One arginine gives this site its character: it sits on a strand, its positive charge surrounded by mostly greasy neighbors, and a binder has to answer it. The target is the nickel-binding C-terminal domain of a NikR transcription factor from Thermofilum. NikR proteins are regulators that respond to nickel. Everything here, structures and binding effects alike, is a computational prediction, not a measurement.

The target's sequence: MSRKERFGVSMDKELFEELTDLCRALKTDRSHIVNMATRYFILEKFHYAKPHQCEGVMIMGYHHEKGEEVNSIVEKYRELILGRSHFHTMDDNCLEVLFVRGDSERIFSLEKEVENYCVMCRYIPSHKP

The starting binder, a 63-residue minibinder: SKDEEKKKELKENFEKAMFKIAKKKGISDEEVKKLGDELLEFAPNAEPFLAIAIDIIPFFKHN

In silico complex, binder last:
Amino acid sequence: MSRKERFGVSMDKELFEELTDLCRALKTDRSHIVNMATRYFILEKFHYAKPHQCEGVMIMGYHHEKGEEVNSIVEKYRELILGRSHFHTMDDNCLEVLFVRGDSERIFSLEKEVENYCVMCRYIPSHKP
Amino acid sequence: SKDEEKKKELKENFEKAMFKIAKKKGISDEEVKKLGDELLEFAPNAEPFLAIAIDIIPFFKHN
């Protein structure tokens, strides 16, 4: 089990304020969020390096006007979809949560196609990275 | 387990943060709780839940 290392960083002021706000809202510390975010970013790169069966959640945030394109892509990958939840804002933004299972390469293709129409798109695998 | 307790705590904190934002965006408290329940069910551990929460909160805050 590795020990923690310490180092200093500088960060964009606006990003730091967002990080601080999230820490307050979720009652956690900056170290925890930075560590987790770095782990997911690095391990996400390795996650797709070796084909495997995968299960996880895909989060898509997009403006309503992109809805037809997003739905068309999701339908193309329907064999992956275990469940789908949709949330609307009164500013015509949509959040969708897809529960997916299947070949990691197919999940990657879905993510890469749909992200072109999203303000935010991220895949979180259920297995530990 | 300790991890399940952390997930539930994160869910509650997520919902509290979202209730405030959701009113401004026309999302009901019931919809926020539905989202929280779904994330709790799907996230295998507290850390994946946290990763999801830090994406969703800013999305609604800024969009």
């Amino acid at each position: 089990m590795s020990r923690k290392e310490r180092f200093g960083v500088s960060m964009d002021k606006e990003l730091f304020e967002e990080l601080t706000d999230l820490c307050r809202a979720l009652k956690t510390d900056r170290s925890h969020i930075v560590n987790m975010a770095t782990r997911y970013f690095i391990l996400e790169k390795f996650h797709y390096a070796k084909p495997h069966q995968c299960e996880g959640v895909m989060i898509m945030g997009y403006h309503h006007e992109k809805g037809e394109e997003v739905n068309s892509i999701v339908e193309k990958y329907r064999e992956l979809i275990l469940g789908r939840s949709h949330f609307h804002t009164m500013d015509d933004n949509c959040l969708e949560v897809l529960f997916v299972r299947g070949d990691s390469e197919r999940i990657f293709s879905l993510e890469k196609e749909v992200e072109n129409y999203c303000v935010m798109c991220r895949y979180i695998p259920s297995h530990k990275p | 387990s300790k991890d399940e307790e952390k997930k539930k705590e994160l869910k509650e904190n997520f919902e509290k943060a979202m209730f405030k934002i959701a009113k401004k965006k026309g999302i009901s408290d019931e919809e926020v709780k539905k989202l929280g329940d779904e994330l709790l069910e799907f996230a295998p551990n507290a850390e994946p839940f946290l990763a999801i929460a830090i994406d969703i909160i800013p999305f609604f805050k800024h969009n």

That arginine is the target's Arg122, and in the starting model the binder's Asp55 formed a salt bridge with it. Asp55 belongs to helix 3, which supplied most of the interface. Its greasy face lay against the target's helices around Leu22, Leu26 and Met36 and strands around Ile59 and Leu95. Helices 1 and 2 added contacts at the edges. Each trial below changed two residues of the best design so far, the baseline.

Trial 1 was Ile27Leu + Glu47His. Ile27, in a loop, touched the target's Thr89. Glu47, on helix 3, packed against Met36 and paired its charge with Arg39. With both mutations in place, predicted binding was weaker than for the baseline, which stayed. The model gave no pose reliable enough to show new contacts. Histidine carries no dependable negative charge, so a poorer match to Arg39 may have contributed.

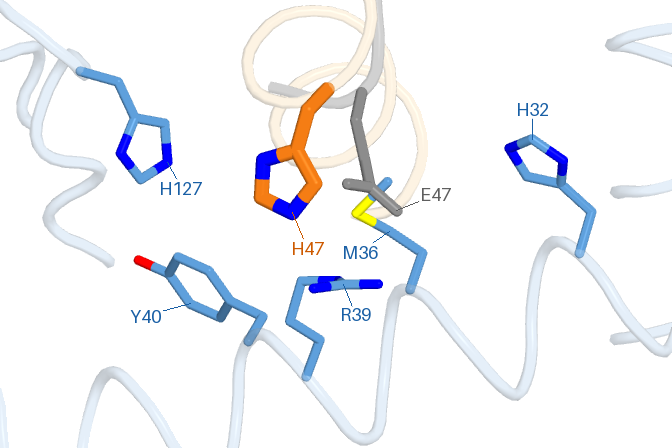
Close-up of Glu47His near the target's His32, Met36, Arg39, Tyr40 and His127, with the old side chain gray, the new one orange and the target blue. Here and below, any dashes link polar atoms that lie close in one sampled model; only those that persist from model to model count as bonds in the text.

Trial 2 was Phe42Tyr + Leu50Tyr. Phe42, on helix 2, lay against Val57 and Phe99 of the target; Leu50, on helix 3, sat among Leu26, His32 and Met36. The pair likely made the binder looser than the baseline, by prediction, and was dropped. Tyr42 touched Leu82 and Phe99, while Tyr50 reached more residues than leucine had, adding Thr28 and Ile33. Elsewhere, Ile54 lost Ile33. Polar hydroxyls in greasy surroundings may have been a cost.

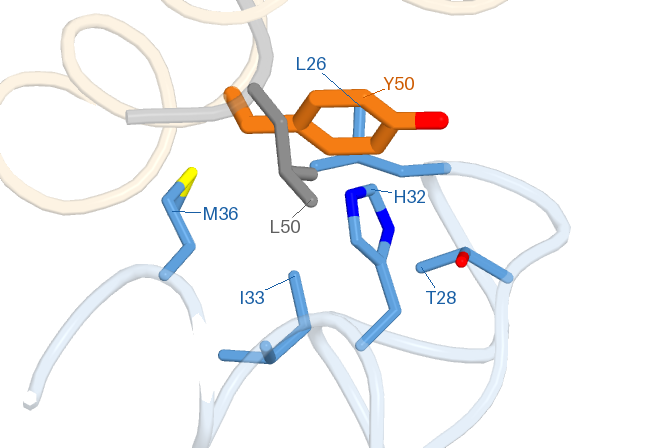
Close-up of Leu50Tyr with the target's Leu26, Thr28, His32, Ile33 and Met36.

Trial 3 was Lys25Thr + Ile57Val. Lys25, on helix 1, packed on the target's Thr89, shared a backbone hydrogen bond with Met90 and formed a salt bridge with Asp91. Ile57, on helix 3, rested on Leu22 and Leu26. There was reason to expect much weaker binding from this pair, so the baseline stood. No dependable pose emerged. Threonine is short and uncharged, so it could not replace the pairing with Asp91, a plausible part of the loss.

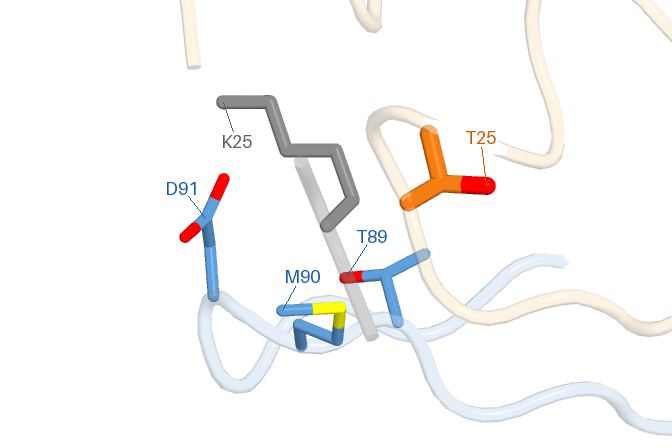
Close-up of Lys25Thr with the target's Thr89, Met90 and Asp91.

Trial 4 was Ala17Val + Glu47Asn. Ala17, on helix 1, only grazed the target's Ala25, while Glu47 still held Arg39 and Met36. Where these mutations were made, the binder's predicted affinity slipped badly, and neither was kept. The new contacts could not be read with confidence. Asparagine is neutral, so losing the charge opposite Arg39 is a reasonable suspect, though valine's share is unknown.

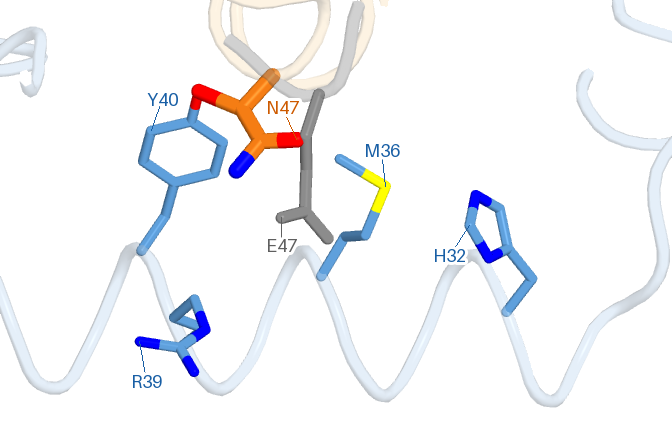
Close-up of Glu47Asn with the target's His32, Met36, Arg39 and Tyr40.

Trial 5 was Asn13Trp + His62Thr. Asn13, on helix 1, used its side chain to hydrogen-bond the backbone of the target's Leu26 and also packed on Lys27. His62, near the end of helix 3, hydrogen-bonded Glu18. With both changes in place, predicted binding was weaker than for the baseline, which was retained. Again the pose was too uncertain to interpret. Tryptophan is much bulkier than asparagine and may have fitted poorly.

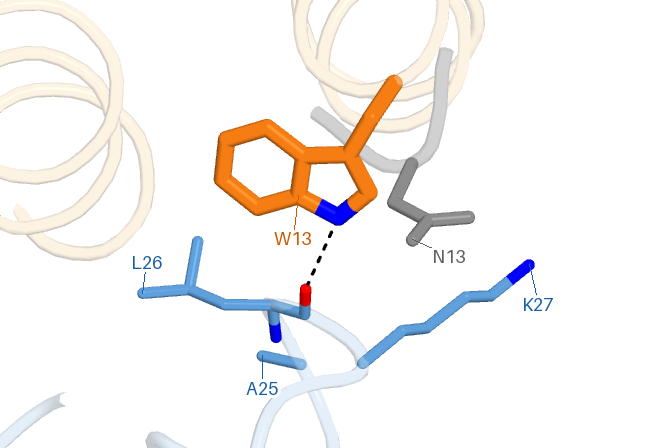
Close-up of Asn13Trp with the target's Ala25, Leu26 and Lys27.

Trial 6 was Ala51Met + Phe59Gln, both on helix 3. Ala51 nestled against the target's Met36 and Tyr40; Phe59 covered Gly61, Cys94, Leu95 and Met120. The pair likely made a much looser binder than the baseline, by prediction, and went no further. The model settled on no trustworthy arrangement. Glutamine is polar where phenylalanine had greasy company, which may explain part of the drop.

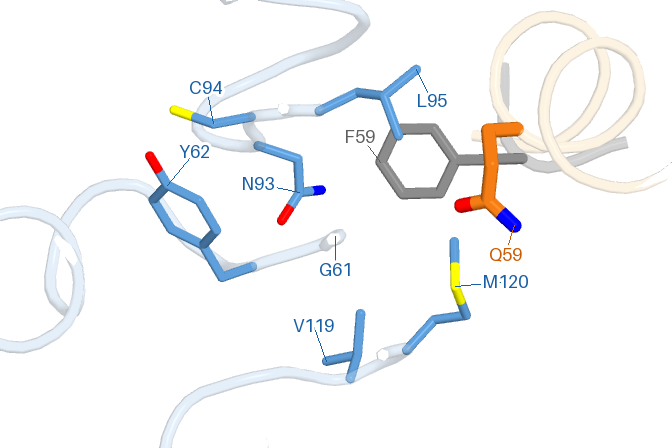
Close-up of Phe59Gln with the target's Gly61, Tyr62, Asn93, Cys94, Leu95, Val119 and Met120.

Trial 7 was Lys6Arg + Pro44Ala. Lys6, on helix 1, had no lasting contact with the target. Pro44, in the loop before helix 3, packed on Ser126. There was reason to expect much stronger binding from this pair, and both mutations entered the baseline. Arg6 still showed no lasting contact, but Ala44 formed a backbone-to-backbone hydrogen bond with Ser126 and touched His127. Proline's ring limits its backbone hydrogen bonding, so alanine may have helped here. Ile27 also moved from Thr89 to Phe87, Leu35 gained Val97 and Glu38 gained Phe99.

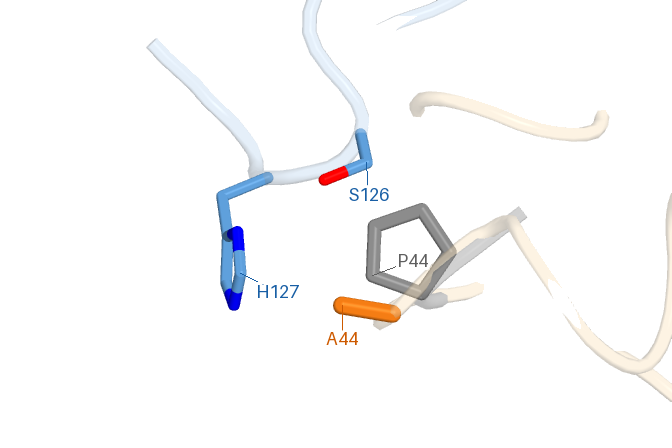
Close-up of Pro44Ala with the target's Ser126 and His127.

Trial 8 was Asn13Asp + Pro58Leu. Asn13 had its hydrogen bond to the backbone of Leu26 and its packing on Leu26 and Lys27; Pro58, on helix 3, touched Leu22. Where these mutations were made, the binder's predicted affinity climbed, and both were carried forward. Asp13 kept the packing and gained a salt bridge with Lys27, while Leu58 touched Glu18 as well as Leu22. Opposite charges meeting at Lys27 may have helped, but the trial does not separate the two changes.

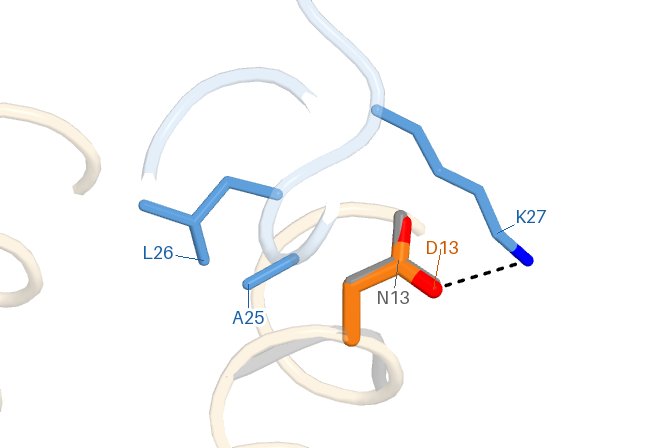
Close-up of Asn13Asp with the target's Ala25, Leu26 and Lys27.

Trial 9 was Lys34Glu + Phe42Tyr. Lys34, on helix 2, had no lasting target contact. Phe42 now touched Glu55, Gly56, Val57, Leu82, Phe99 and Ser126. With the pair in place, predicted binding was weaker than for the baseline, which stayed. Glu34 remained without a partner, and Tyr42 kept only Phe99. Asn45 and Glu47 also lost their contacts with Lys128. Tyrosine's polar hydroxyl may have suited this largely greasy pocket less well.

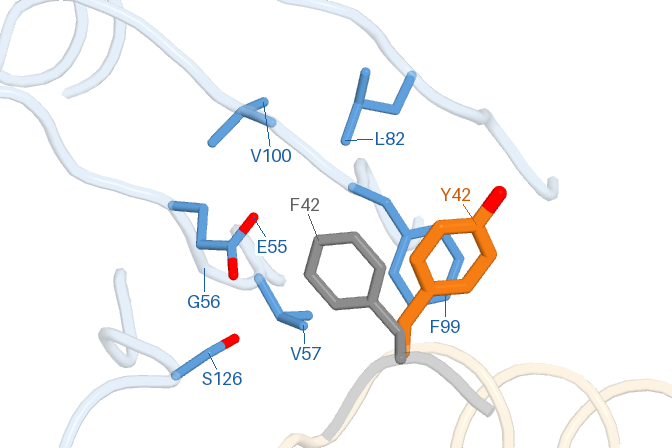
Close-up of Phe42Tyr with the target's Glu55, Gly56, Val57, Leu82, Phe99, Val100 and Ser126.

Trial 10 was Pro48Val + Ile52Leu, both on helix 3. Pro48 packed on the target's Ser126, His127 and Lys128; Ile52 sat against Val57, Ile59 and Ile124. The two together likely made the binder looser than the baseline, by prediction, and were not kept. Val48 made only fleeting contacts, while Leu52 touched the same residues as isoleucine. Phe42 also lost Glu55 and Leu82. The weaker packing at position 48 may matter, but the pairing leaves this open.

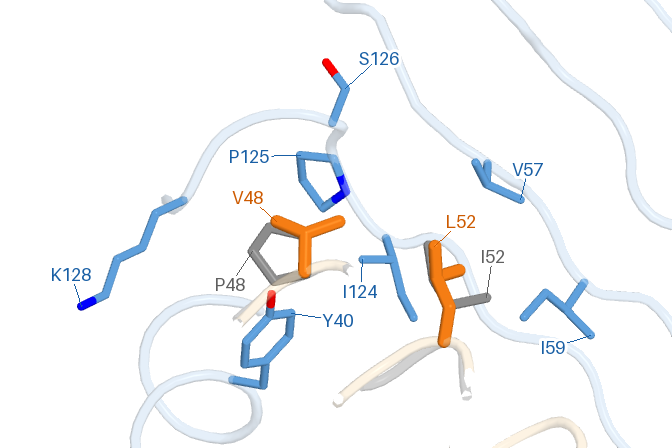
Close-up of Pro48Val and Ile52Leu with the target's Tyr40, Val57, Ile59, Ile124, Pro125, Ser126 and Lys128.

Trial 11 was Ile27Leu + Glu47Gln. Ile27 now packed on Phe87, and Glu47 touched Met36, Tyr40 and Lys128 besides its salt bridge with Arg39. There was reason to expect weaker binding from this pair, so the baseline held. Leu27 touched both Phe87 and Thr89. Gln47 kept its neighbors but not the salt bridge, as expected of a neutral side chain, and that loss may account for some of the result.

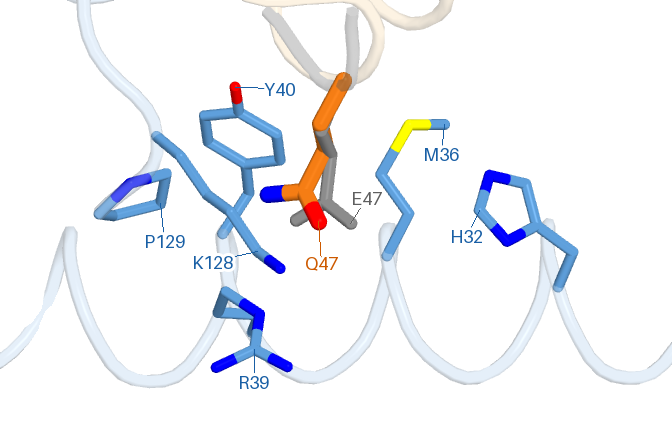
Close-up of Glu47Gln with the target's His32, Met36, Arg39, Tyr40, Lys128 and Pro129.

Trial 12 was Ala17Glu + Asp55Glu. Ala17 grazed Ala25, and Asp55 packed on Ile59 and Arg122 while forming its salt bridge with Arg122. Where these mutations were made, the binder's predicted affinity climbed, and both joined the baseline. Glu17 packed more firmly on Ala25, and Glu55 kept every contact aspartate had made. The contacts changed too little to explain the gain.

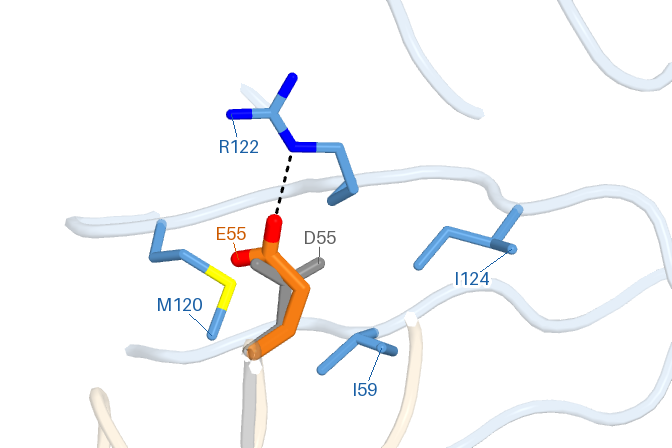
Close-up of Asp55Glu with the target's Ile59, Met120, Arg122 and Ile124.

Trial 13 was Phe60Tyr + Asn63Leu, at the far end of the binder. Phe60 packed on the target's Phe87, Thr89 and Leu95; Asn63 made a hydrogen bond to Asn93 through its own backbone. With both in place, predicted binding was weaker than for the baseline, which was unchanged. Tyr60 lost Phe87, and Leu63 packed on Thr89 and Asn93 without the hydrogen bond. Lys25 also lost its salt bridge with Asp91, so several losses could be responsible.

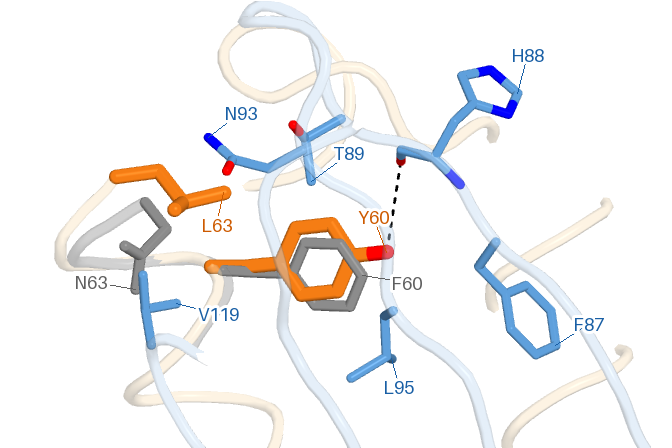
Close-up of Phe60Tyr and Asn63Leu with the target's Phe87, His88, Thr89, Asn93, Leu95 and Val119.

Trial 14 was Phe42Leu + Glu55Asp. Phe42 still filled its broad pocket from Glu55 to Ser126, and the binder's Glu55 still paired with Arg122. The pair likely made a looser binder than the baseline, by prediction, and was set aside. Leu42 kept Val57 and Phe99 and gained a hydrogen bond to Ser126 through its backbone, but lost the other packing. Asp55 kept the same contacts as glutamate. Leucine's smaller size may have left the pocket less well filled.

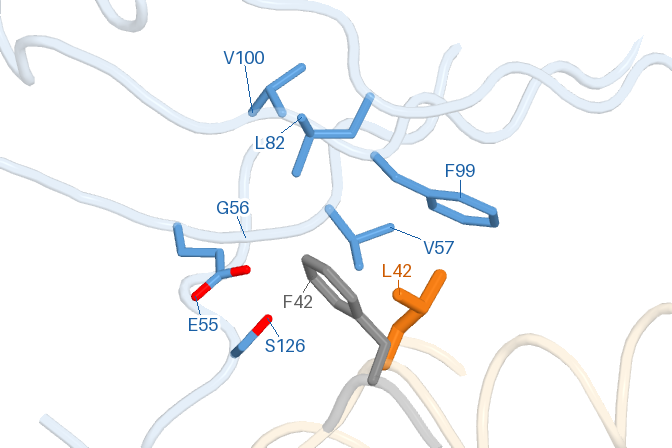
Close-up of Phe42Leu with the target's Glu55, Gly56, Val57, Leu82, Phe99, Val100 and Ser126.

Trial 15 was Ile54Asp + Phe59Leu, both on helix 3. Ile54 packed on the target's Leu22 and Ile33, and Phe59 on Gly61, Cys94, Leu95 and Met120. There was reason to expect much weaker binding from this pair, and the baseline stood. Asp54 had no lasting contact, Leu59 touched Ile59, Met60, Leu95 and Met120, and the whole pose shifted. A charged side chain is a poor match for leucine and isoleucine, a likely contributor.

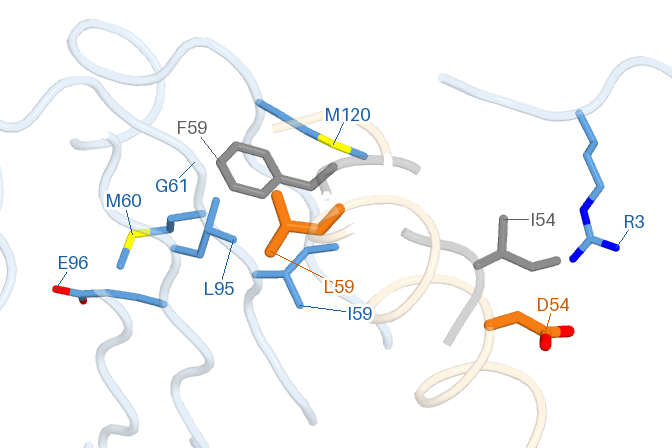
Close-up of Phe59Leu and Ile54Asp with the target's Arg3, Ile59, Met60, Gly61, Leu95, Glu96 and Met120.

Trial 16 was Leu35Met + Glu47Tyr. Leu35, on helix 2, packed on Phe87 and Val97. Glu47 hydrogen-bonded His32, touched Met36 and Lys128, and held Arg39 by charge. Where these mutations were made, the binder's predicted affinity slipped badly, and neither was adopted. Met35 lost Val97. Tyr47 spread over more residues, from His32 to Pro129, and hydrogen-bonded Arg39, but it has no negative charge to offer, which may have outweighed the added packing.

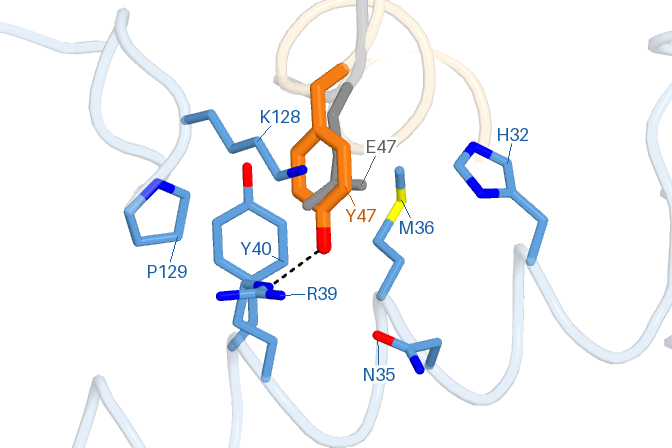
Close-up of Glu47Tyr with the target's His32, Asn35, Met36, Arg39, Tyr40, Lys128 and Pro129.

Trial 17 was Lys24Phe + Asn45Phe. Lys24, on helix 1, grazed Met90; Asn45, in the loop before helix 3, packed on Lys128 and used its side chain to hydrogen-bond that residue's backbone. With the pair in place, predicted binding was weaker than for the baseline, and neither mutation was kept. Phe24 still only grazed Met90. Phe45 packed on His127 and Lys128 but, lacking a polar side chain, could not keep the hydrogen bond, one possible reason for the loss.

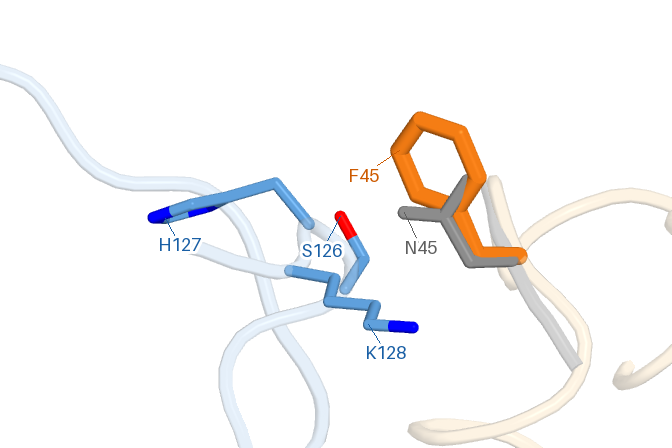
Close-up of Asn45Phe with the target's Ser126, His127 and Lys128.

The best design overall was therefore the baseline set in trial 12, carrying Lys6Arg, Asn13Asp, Ala17Glu, Pro44Ala, Asp55Glu and Pro58Leu. Its predicted binding is far stronger than the starting design's.

The final binder: SKDEERKKELKEDFEKEMFKIAKKKGISDEEVKKLGDELLEFAANAEPFLAIAIEIILFFKHN

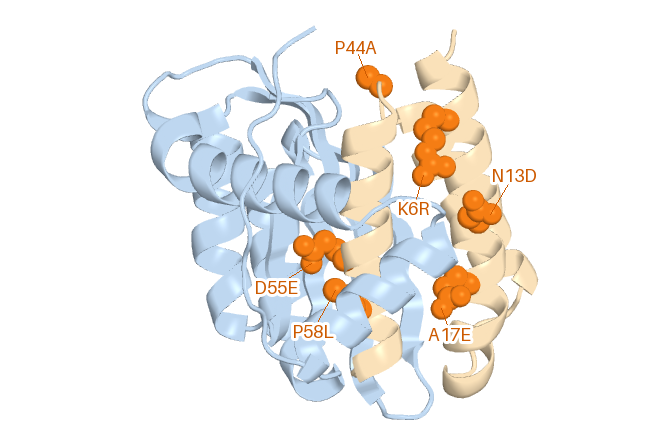
The whole final complex, with the target pale blue, the binder pale orange and the side chains that differ from the start shown as orange spheres.

What does this target want from a binder? The predictions favor a greasy helix 3, with Ile52, Ile54, Phe59 and Phe60 against the target's hydrophobic strands and helices. Polar or charged replacements at 54 and 59 came with large predicted losses, though always alongside another change. Position 42 favors phenylalanine: tyrosine twice and leucine once appeared in designs predicted to be weaker, each time with a partner mutation.

Charge matters at the edges. Position 47 favors glutamate facing Arg39, since histidine, asparagine, glutamine and tyrosine all came with predicted losses. An acid at 55 suits Arg122; glutamate is the present choice, but its advantage over aspartate was never isolated. Lys25 opposite Asp91 and Asp13 opposite Lys27 follow the same logic. In the loop before helix 3, the predictions favor alanine at 44, where the backbone can bond with Ser126, and asparagine at 45, whose side chain reaches the backbone of Lys128. Best avoided are neutral swaps for the paired charges, polar groups in the greasy core, and the assumption that touching more residues will raise predicted affinity. Because every trial changed two residues, these remain leads for single-mutation tests.